The target is a glycosyl transferase family 28 C-terminal domain-containing protein from unclassified Bacteroidota.

Target sequence: MDIYRNVAVISGLEPHRTILQERLLKLFARKAEKSLIVEGKPADTVRHRQIYGVDVVSHLDDTDLAFVLQNADNIYCRSGYSTLMDLYALGINRATLIPTPGQTEQEYLAEYFANKGFEVMKQWEV

Starting nanobody, numbered sequentially along its chain: QVQLVESGGGLVQPGRSLRLSCAASGYTVSEGILAWYRQAPGKQRELVASIIPPDFKDYADSVKGRFTISRDNGKNTVYLQMNSLKPEDTAVYYCNVDFPSYWGQGTQVTVSS

Computed backbone of the complex, before any changes:
């Protein structure tokens, strides 16, 4: 796996998965450093493509995901409990959390972890 | 200073029930993220159940329908009710509050004939 300075790991149901991906694509397309978006769309094979100079992959296995997250400067992800636990297990204590609009669990966890050093953006602010 | 004291573990036959308790001091259980984890020999510690304010509960797939996480705010205690226990539930069970911070010492649950 290559090293990416900006990494987004998207999860959750449509339409919000796609909305967030499109917003992060625009954000990452403006950055000079190499950027990766993980779509959260598991399939039999990994699909990889480049959109506006941003690498987009359908999904990663645990080893590749751990590698890209541990080498990233900036991480963007949803604020689900298991996602936050996975970051902790990798020794990652900083990320930008983007709760799914209307999912009160994710909204609560984003606020909770904002007090623990994580950054939070609402989806429409991305 | 936060202290967590787990109790209620033991040796039980398959199909039986146990209730684990985690008494907290120095931390208010009504206001935080509460969880039970378990670790079997030679395996990574895994999330079993979580409760997030106001009362969002989630469970590992392997225990859904059998385990229930709860709290008693008056006793400042977190519970894990474990029904229909299976040998694969054998592990040390850990209470966690205020993730990633505070962990109990663990209580052994052994499910065997």
């Amino acid at each position: 796996m290559d090293i990416y300075r900006n990494v987004a790991v998207i999860s959750g149901l449509e339409p919000h998965r796609t909305i967030l991906q499109e917003r992060l694509l625009k954000l990452f397309a403006r950055k000079a450093e190499k950027s990766l978006i993980v779509e959260g769309k598991p399939a039999d094979t990994v699909r990889h493509r480049q959109i506006y100079g941003v690498d987009v992959v359908s999904h990663l296995d645990d080893t590749d995901l751990a590698f890209v997250l541990q080498n990233a400067d900036n991480i963007y992800c949803r604020s689900g409990y298991s996602t936050l636990m996975d970051l902790y297990a990798l020794g990652i204590n900083r990320a930008t959390l983007i709760p799914t609009p209307g999912q009160t669990e994710q909204e609560y966890l984003a606020e909770y972890f904002a007090n623990k050093g994580f950054e939070v953006m609402k989806q429409w602010e991305v | 200073q936060v202290q967590l004291v787990e109790s209620g573990g033991g040796l039980v036959q398959p199909g039986r029930s146990l209730r684990l308790s985690c008494a907290a001091s120095g931390y208010t259980v009504s206001e935080g993220i509460l969880a039970w984890y378990r670790q079997a020999p030679g395996k990574q510690r895994e999330l079993v159940a979580s409760i997030i304010p106001p009362d969002f509960k989630d469970y590992a797939d392997s225990v859904k329908g059998r385990f229930t996480i709860s709290r008693d705010n008056g006793k400042n205690t977190v519970y894990l009710q474990m029904n229909s226990l299976k040998p694969e539930d054998t592990a040390v069970y850990y209470c966690n509050v205020d993730f990633p911070s505070y962990w109990g010492q663990g209580t052994q649950v052994t499910v065997s004939s």

Nothing here was measured: all structures and effects on binding are a model's predictions.

Q: What happens when the starting binder takes Ile33 to Leu, Ser50 to Val, Asp98 to Gln and Phe99 to Trp?

A: It comes out far behind in the prediction, so the starting design remains the reference, the best so far on which each step builds. Originally, Ile33 in CDR1 lies against target Tyr81, Tyr108, Leu109 and Tyr112, and Ser50 in CDR2 meets target Tyr81. In CDR3, Asp98 forms a hydrogen bond with target Tyr112 and a salt bridge with target Lys116, while Phe99 rests on target Met85, Tyr88 and Phe113. The variant cannot be placed reliably, so lost charge and added bulk are only possible causes.

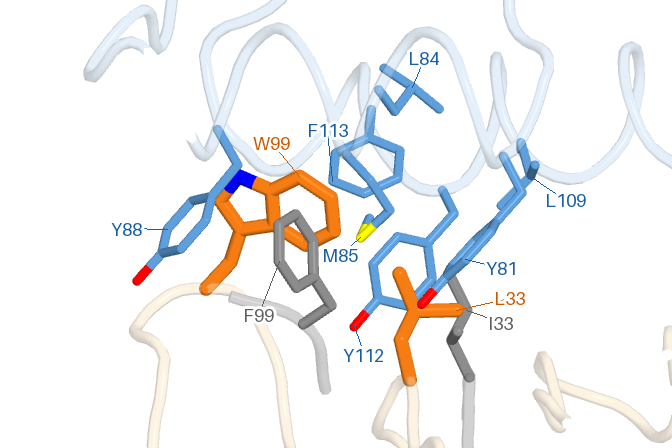
Phe99 to Trp and Ile33 to Leu, with old side chains in gray, new ones in orange and target residues, including Tyr81, Tyr88 and Tyr112, in blue. Dashes in these pictures mark polar contacts in a single prediction; the text goes by what most predictions agree on, which may be fewer bonds.

Q: How does the binder fare with Gly32 to Leu, Asp55 to Gly and Asp58 to His?

A: The prediction puts it far ahead, making it the new reference. Asp58 had no lasting contact, whereas His58 lies against target Tyr81 and hydrogen-bonds to target Glu105. A ring that can donate a hydrogen bond plausibly suits this spot better than an acid near another acid. Leu32 only grazes target Tyr112, and position 55 stays out of contact.

Elsewhere, binder Ile33 gains a backbone hydrogen bond to target Tyr112 but leaves target Tyr81 and Leu109. Binder Pro54 reaches target Tyr108, and binder Tyr37 loses its hydrogen bond to target Tyr81. The gain belongs to the three substitutions together.

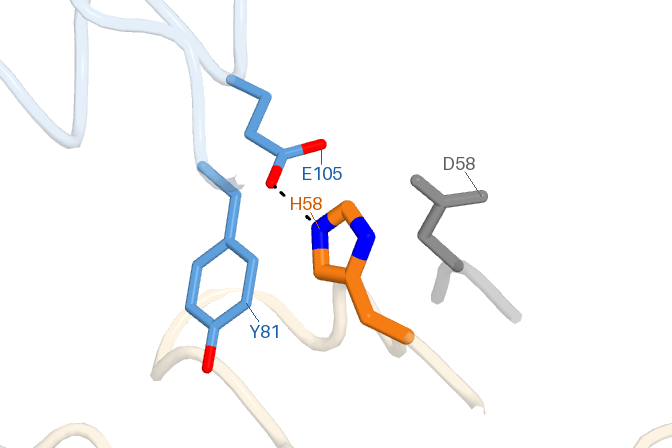
Asp58 to His, with target Tyr81 and Glu105.

Q: What follows from Ile33 to Val, Asp98 to Asn and Phe99 to Arg?

A: This step falls far behind the reference in the prediction and is dropped. The binder shifts, and Arg99 reaches toward target Ile92 and Asn93, leaving target Leu84 and Met85, which Phe99 covered. Binder positions 33 and 98 lose their hydrogen bonds to target Tyr112, and the salt bridge to target Lys116 disappears. The arginine's new hydrogen bonds apparently cannot compensate.

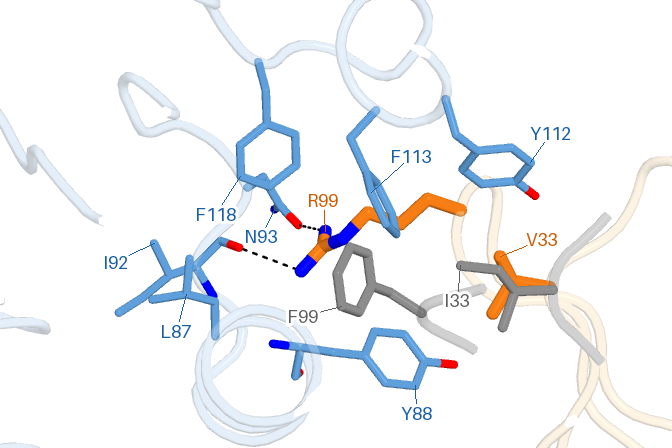
Phe99 to Arg and Ile33 to Val, with the old binder laid onto the new pose beside target Tyr88, Ile92, Asn93 and Tyr112.

Q: What does Glu31 to Tyr do on its own?

A: It leaves the design far behind in the prediction, so Glu31 stays. This CDR1 residue only brushes target Tyr108 and Tyr112, and the variant has no dependable placement. The contacts do not explain so large an effect.

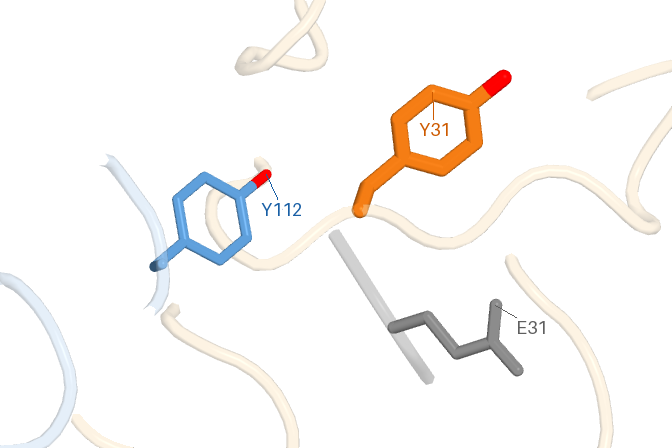
Glu31 to Tyr near target Tyr112, with the variant laid onto the earlier design's pose.

Q: And Ile33 to Val alone?

A: The variant comes out far behind in the prediction and is set aside. Val33 keeps both the backbone hydrogen bond and the packing with target Tyr112, but no longer reaches target Phe113. Valine is one carbon smaller than isoleucine, which suggests that hydrophobic reach matters here. This substitution could also account for part of the earlier setback that included it.

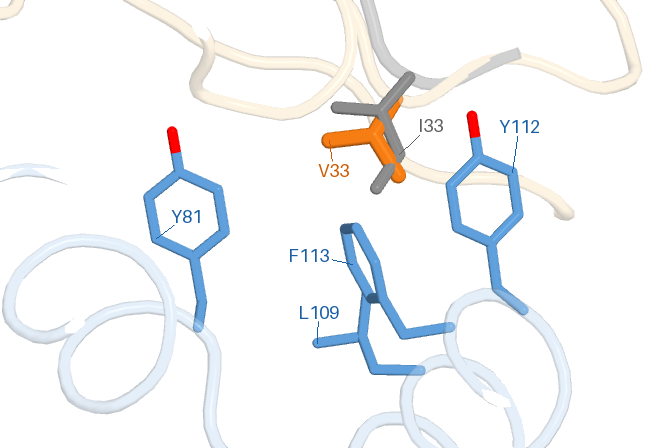
Ile33 to Val, with target Tyr81, Leu109, Tyr112 and Phe113.

Q: How does Pro100 to Leu compare with the reference?

A: It comes out ahead in the prediction and is carried forward. In the reference, Pro100 in CDR3 has no persistent contact, while Leu100 leans on target Tyr88. Binder framework residue Tyr37 also gains target Met85, although binder Asp98 loses its packing against target Tyr112. The benefit may come from the added hydrophobic contact or from freeing the loop of proline's backbone constraint.

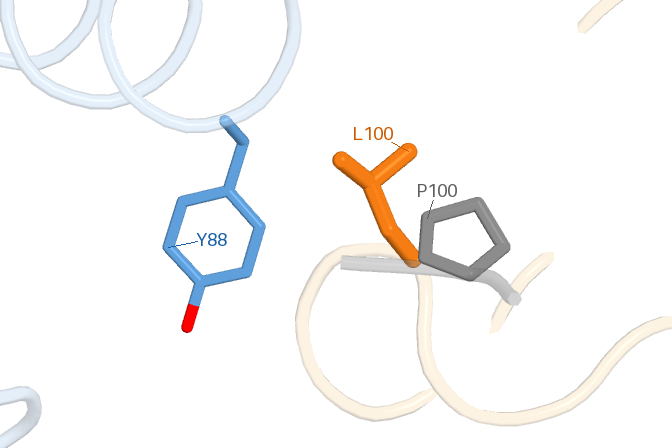
Pro100 to Leu, with target Tyr88.

Q: What is the effect of Ile52 to Thr, His58 to Asn, Asp98 to Ala and Leu100 to Thr?

A: In the prediction the combination lands far behind, and none of it is kept. Ile52 spanned target Tyr81, Glu105, Tyr108 and Leu109, but the smaller, more polar Thr52 retains only Tyr108. Ala98 cannot make aspartate's bonds to target Tyr112 and Lys116, and binder Ile33 loses its backbone bond too. Asn58 preserves histidine's contacts, and Thr100 meets target Tyr88 through a backbone hydrogen bond, so positions 52 and 98 are the likelier causes.

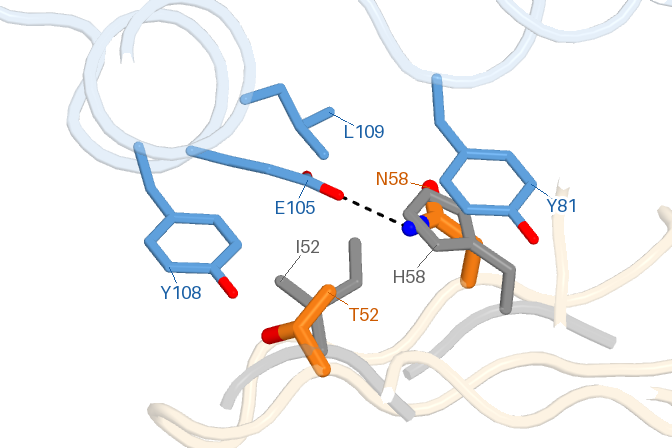
Ile52 to Thr and His58 to Asn, with target Tyr81, Glu105, Tyr108 and Leu109.

Q: What about Leu32 to Val, Ile52 to Leu, Lys57 to Ile and Leu100 to Asn?

A: This design moves ahead in the prediction and becomes the reference. Leu52 stays hydrophobic and holds target Tyr81, Glu105 and Leu109, though not Tyr108. Position 32 still skims target Tyr112, and position 57 remains without a regular partner. Binder Leu47 gains target Met85, and binder Asp98 again lies against target Tyr112. Asn100 gives up target Tyr88, so leucine's contact there appears dispensable in this combination. No single substitution can be credited.

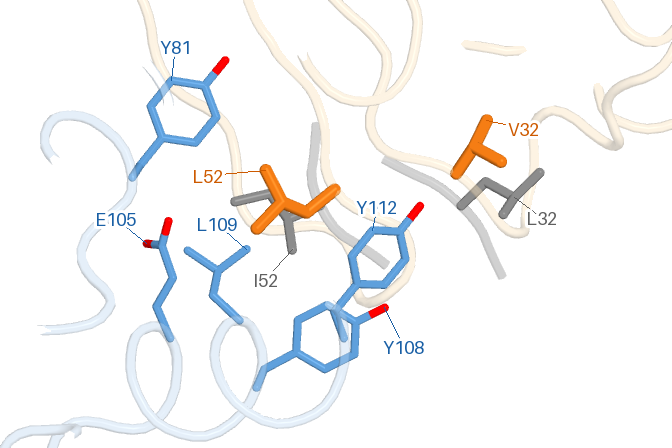
Ile52 to Leu and Leu32 to Val, with target Tyr81, Glu105, Tyr108, Leu109 and Tyr112.

Q: Where do Ser50 to Arg, Phe56 to Asp and Phe99 to Ile leave the design?

A: They leave it far behind in the prediction, and the reference stands. Arg50 gains a salt bridge to target Glu105 but loses serine's hydrogen bond to target Tyr81. Binder Leu52 and His58 also come off that tyrosine, perhaps crowded by the arginine. Asp56 abandons phenylalanine's packing against target Thr104 and Glu105. Ile99 touches the same residues as Phe99, so the visible losses lie in CDR2, though the same partners need not mean an equal fit.

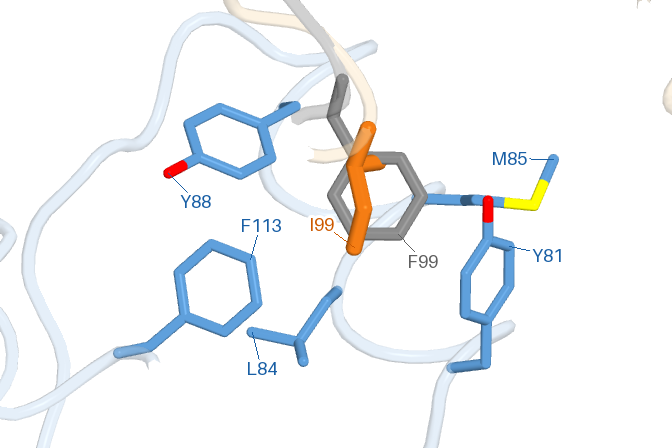
Phe99 to Ile, with target Tyr81, Leu84, Met85, Tyr88 and Phe113.

Q: What happens with only Phe99 to Lys?

A: The prediction places it far behind, so Phe99 is retained. The ring sits among target Tyr81, Leu84, Met85, Tyr88 and Phe113, of which lysine keeps only Met85 and Tyr88. A flexible, charged side chain seems poorly suited to this hydrophobic pocket between helices.

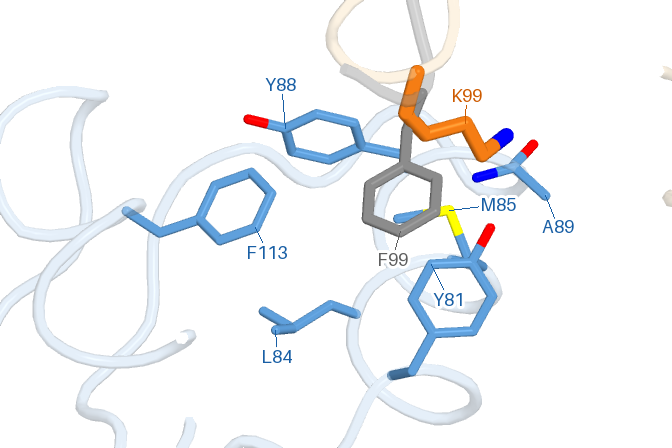
Phe99 to Lys, with target Tyr81, Leu84, Met85, Tyr88, Ala89 and Phe113.

Q: How do Ile33 to Tyr, Ser50 to Asp, Phe56 to Leu and Phe99 to Pro fare together?

A: They come out far behind in the prediction and are discarded. No trustworthy pose emerges, so the new contacts are unknown. The step adds bulk beside target Tyr112 and charge beside target Tyr81, and removes the rings that met target Thr104 and the hydrophobic pocket. Any of these could contribute.

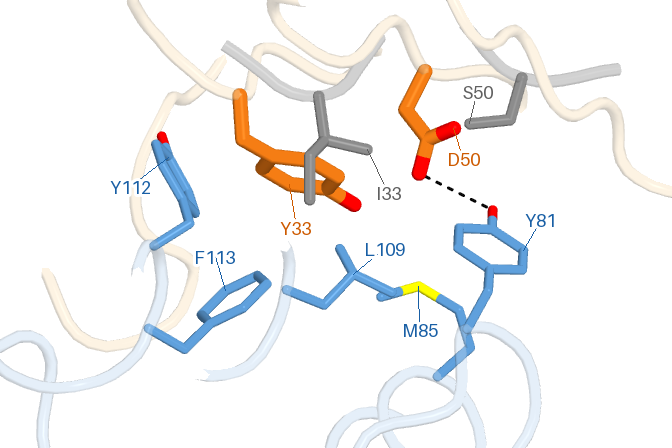
Ile33 to Tyr and Ser50 to Asp, with target Tyr81, Met85, Leu109, Tyr112 and Phe113.

Q: What results from Ser50 to Lys, Phe56 to Trp and Asp98 to Asn?

A: The reference holds, with this variant far behind in the prediction. Like arginine, Lys50 trades the hydrogen bond to target Tyr81 for a salt bridge to target Glu105, and binder Leu52 again leaves the tyrosine. Trp56 keeps target Thr104 but swaps Glu105 for Tyr108. Neutral Asn98 still bonds to target Tyr112 but loses the salt bridge to target Lys116, and binder Ile33 loses its backbone bond. Once more, a new charge pair seems not to repay the losses around it.

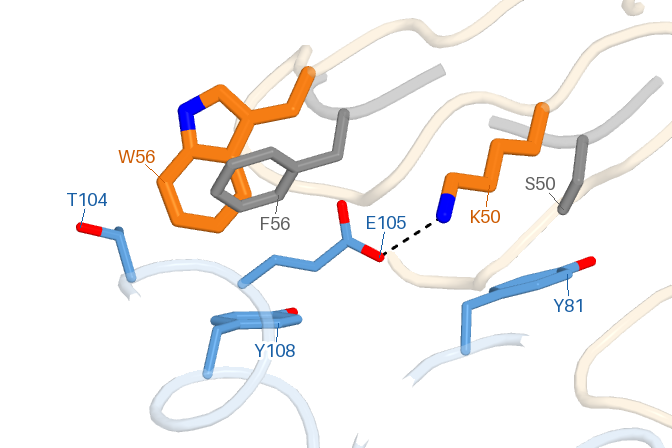
Phe56 to Trp and Ser50 to Lys, with target Tyr81, Thr104, Glu105 and Tyr108.

Q: Suppose the binder takes Pro54 to Trp, His58 to Met and Phe99 to Val. What then?

A: It ends up far behind in the prediction and is not adopted. In the reference, Pro54 rests on target Tyr108, His58 bonds to target Glu105, and Phe99 occupies the pocket. Methionine's side chain cannot donate that hydrogen bond, and valine is much smaller than phenylalanine, but with the variant's position uncertain these remain conjectures.

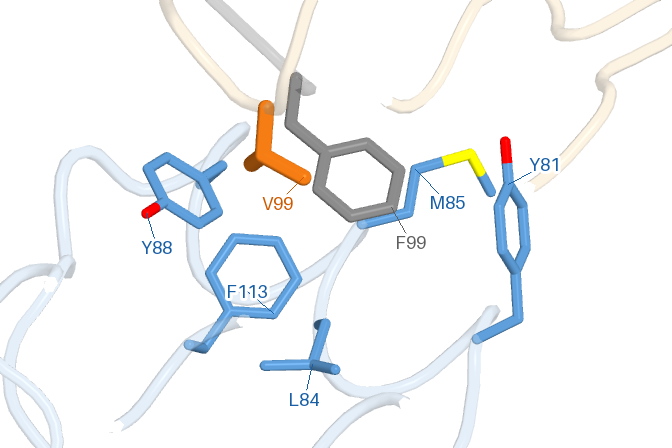
Phe99 to Val, with the variant laid onto the earlier design's pose beside target Tyr81, Leu84, Met85, Tyr88 and Phe113.

Q: How does Phe99 to Leu do by itself?

A: Leucine comes out far behind in the prediction and is not kept. It still meets target Tyr81, Leu84 and Tyr88 but misses Met85 and Phe113. Hydrophobicity alone thus appears insufficient, and the breadth of the flat phenyl ring probably helps it span the pocket.

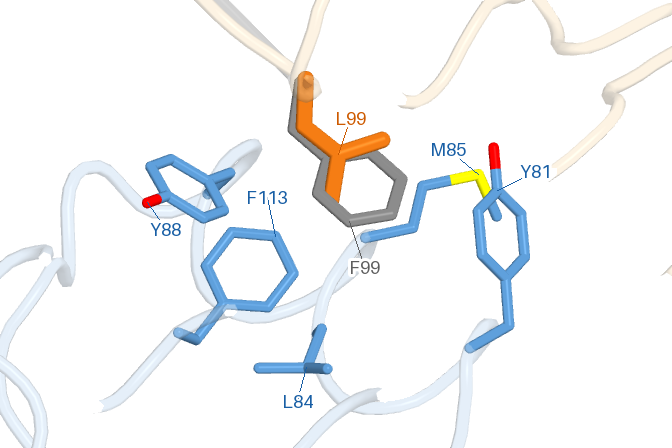
Phe99 to Leu, with target Tyr81, Leu84, Met85, Tyr88 and Phe113.

Q: What comes of Glu31 to Val, Val32 to Trp, Ile33 to Thr and Pro54 to Arg?

A: The design drops far behind in the prediction, leaving the reference unchanged. Binder Glu31 and Val32 only glance off target Tyr112, whereas Ile33 and Pro54 sit against the target's aromatic rings. Polar replacements may suit those rings less well, but there is no reliable pose to confirm it.

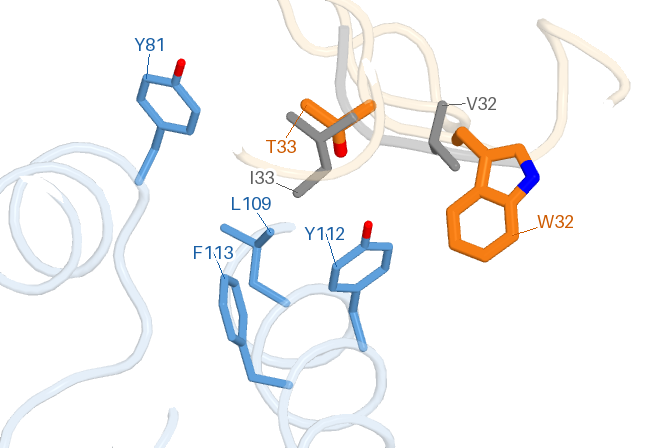
Ile33 to Thr and Val32 to Trp, with target Tyr81, Leu109, Tyr112 and Phe113.

Q: How does a step with Ile33 to Phe, Phe56 to Arg and His58 to Phe turn out?

A: It is far behind in the prediction and goes no further. The variant cannot be positioned with confidence. Phe58 lacks histidine's hydrogen-bond donor for target Glu105, Arg56 removes a ring that packed there, and Phe33 may be too bulky beside target Tyr112 and Phe113. Their separate effects are unknown.

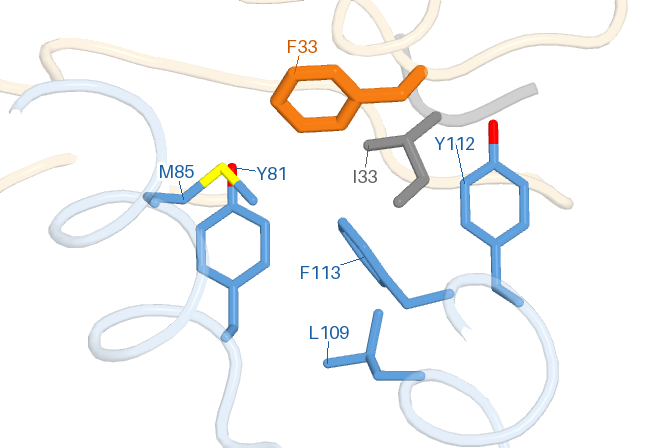
Ile33 to Phe, with target Tyr81, Met85, Leu109, Tyr112 and Phe113.

Q: What do Phe56 to His, His58 to Trp and Phe99 to Ile produce?

A: They produce a variant far behind in the prediction, which is dropped. The binder moves on the target. Trp58 leaves target Glu105 for Met85, Asp86 and Ala89, while His56 takes over the hydrogen bond to that glutamate. Ile99 gains target Tyr112 but loses Tyr81 and Leu84, and binder Leu47 and Ser50 stop packing against target Tyr81. New hydrogen bonds apparently do not make up for the disturbed packing.

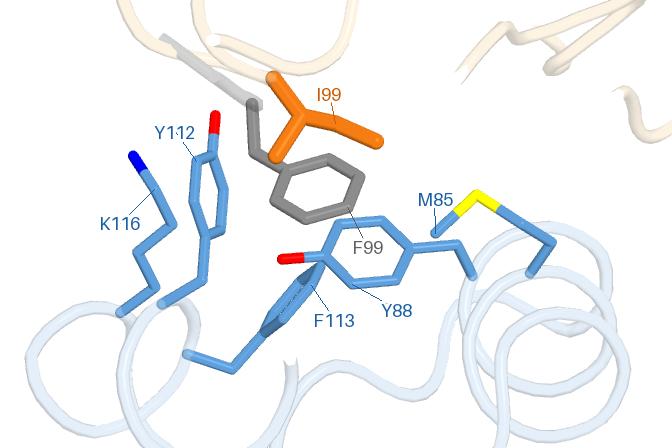
Phe99 to Ile, with the old binder laid onto the new pose beside target Met85, Tyr88, Tyr112, Phe113 and Lys116.

The best design overall carries Gly32 to Val, Ile52 to Leu, Asp55 to Gly, Lys57 to Ile, Asp58 to His and Pro100 to Asn. It comes out far ahead of the start in the prediction, with a confidently modelled interface.

Final sequence: QVQLVESGGGLVQPGRSLRLSCAASGYTVSEVILAWYRQAPGKQRELVASILPPGFIHYADSVKGRFTISRDNGKNTVYLQMNSLKPEDTAVYYCNVDFNSYWGQGTQVTVSS

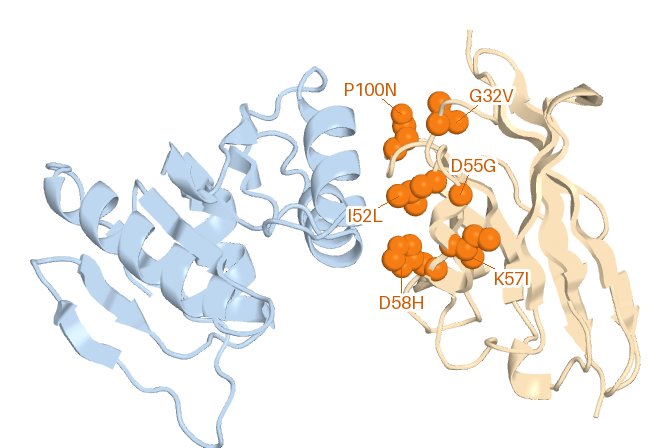
The whole final complex, with the target in pale blue, the binder in pale orange and side chains that differ from the start as orange spheres.

The predictions favor a binder that fits closely against this target's tyrosine-rich helices. In CDR3, they favor Phe99 in the pocket formed by target Tyr81, Leu84, Met85, Tyr88 and Phe113. In CDR1, they favor Ile33, long enough to reach target Phe113 while its backbone bonds to target Tyr112. Single substitutions support both choices, and also favor Glu31 over tyrosine for unclear reasons.

The other preferences rest on contacts and combined substitutions, so they are less certain. They include an acid at binder position 98 facing target Lys116, histidine at 58 to join target Tyr81 and Glu105, a small polar residue at 50, an aliphatic one at 52 and phenylalanine at 56. Binder Pro53 and Pro54 cover target Tyr108, while framework Tyr37 and Leu47 meet target Met85. Binder positions 32, 55, 57 and 100 appear to allow some variation. The predictions argue against shrinking or charging position 99, shortening 33, neutralizing 98, and adding a long basic side chain at 50 at the expense of packing around target Tyr81.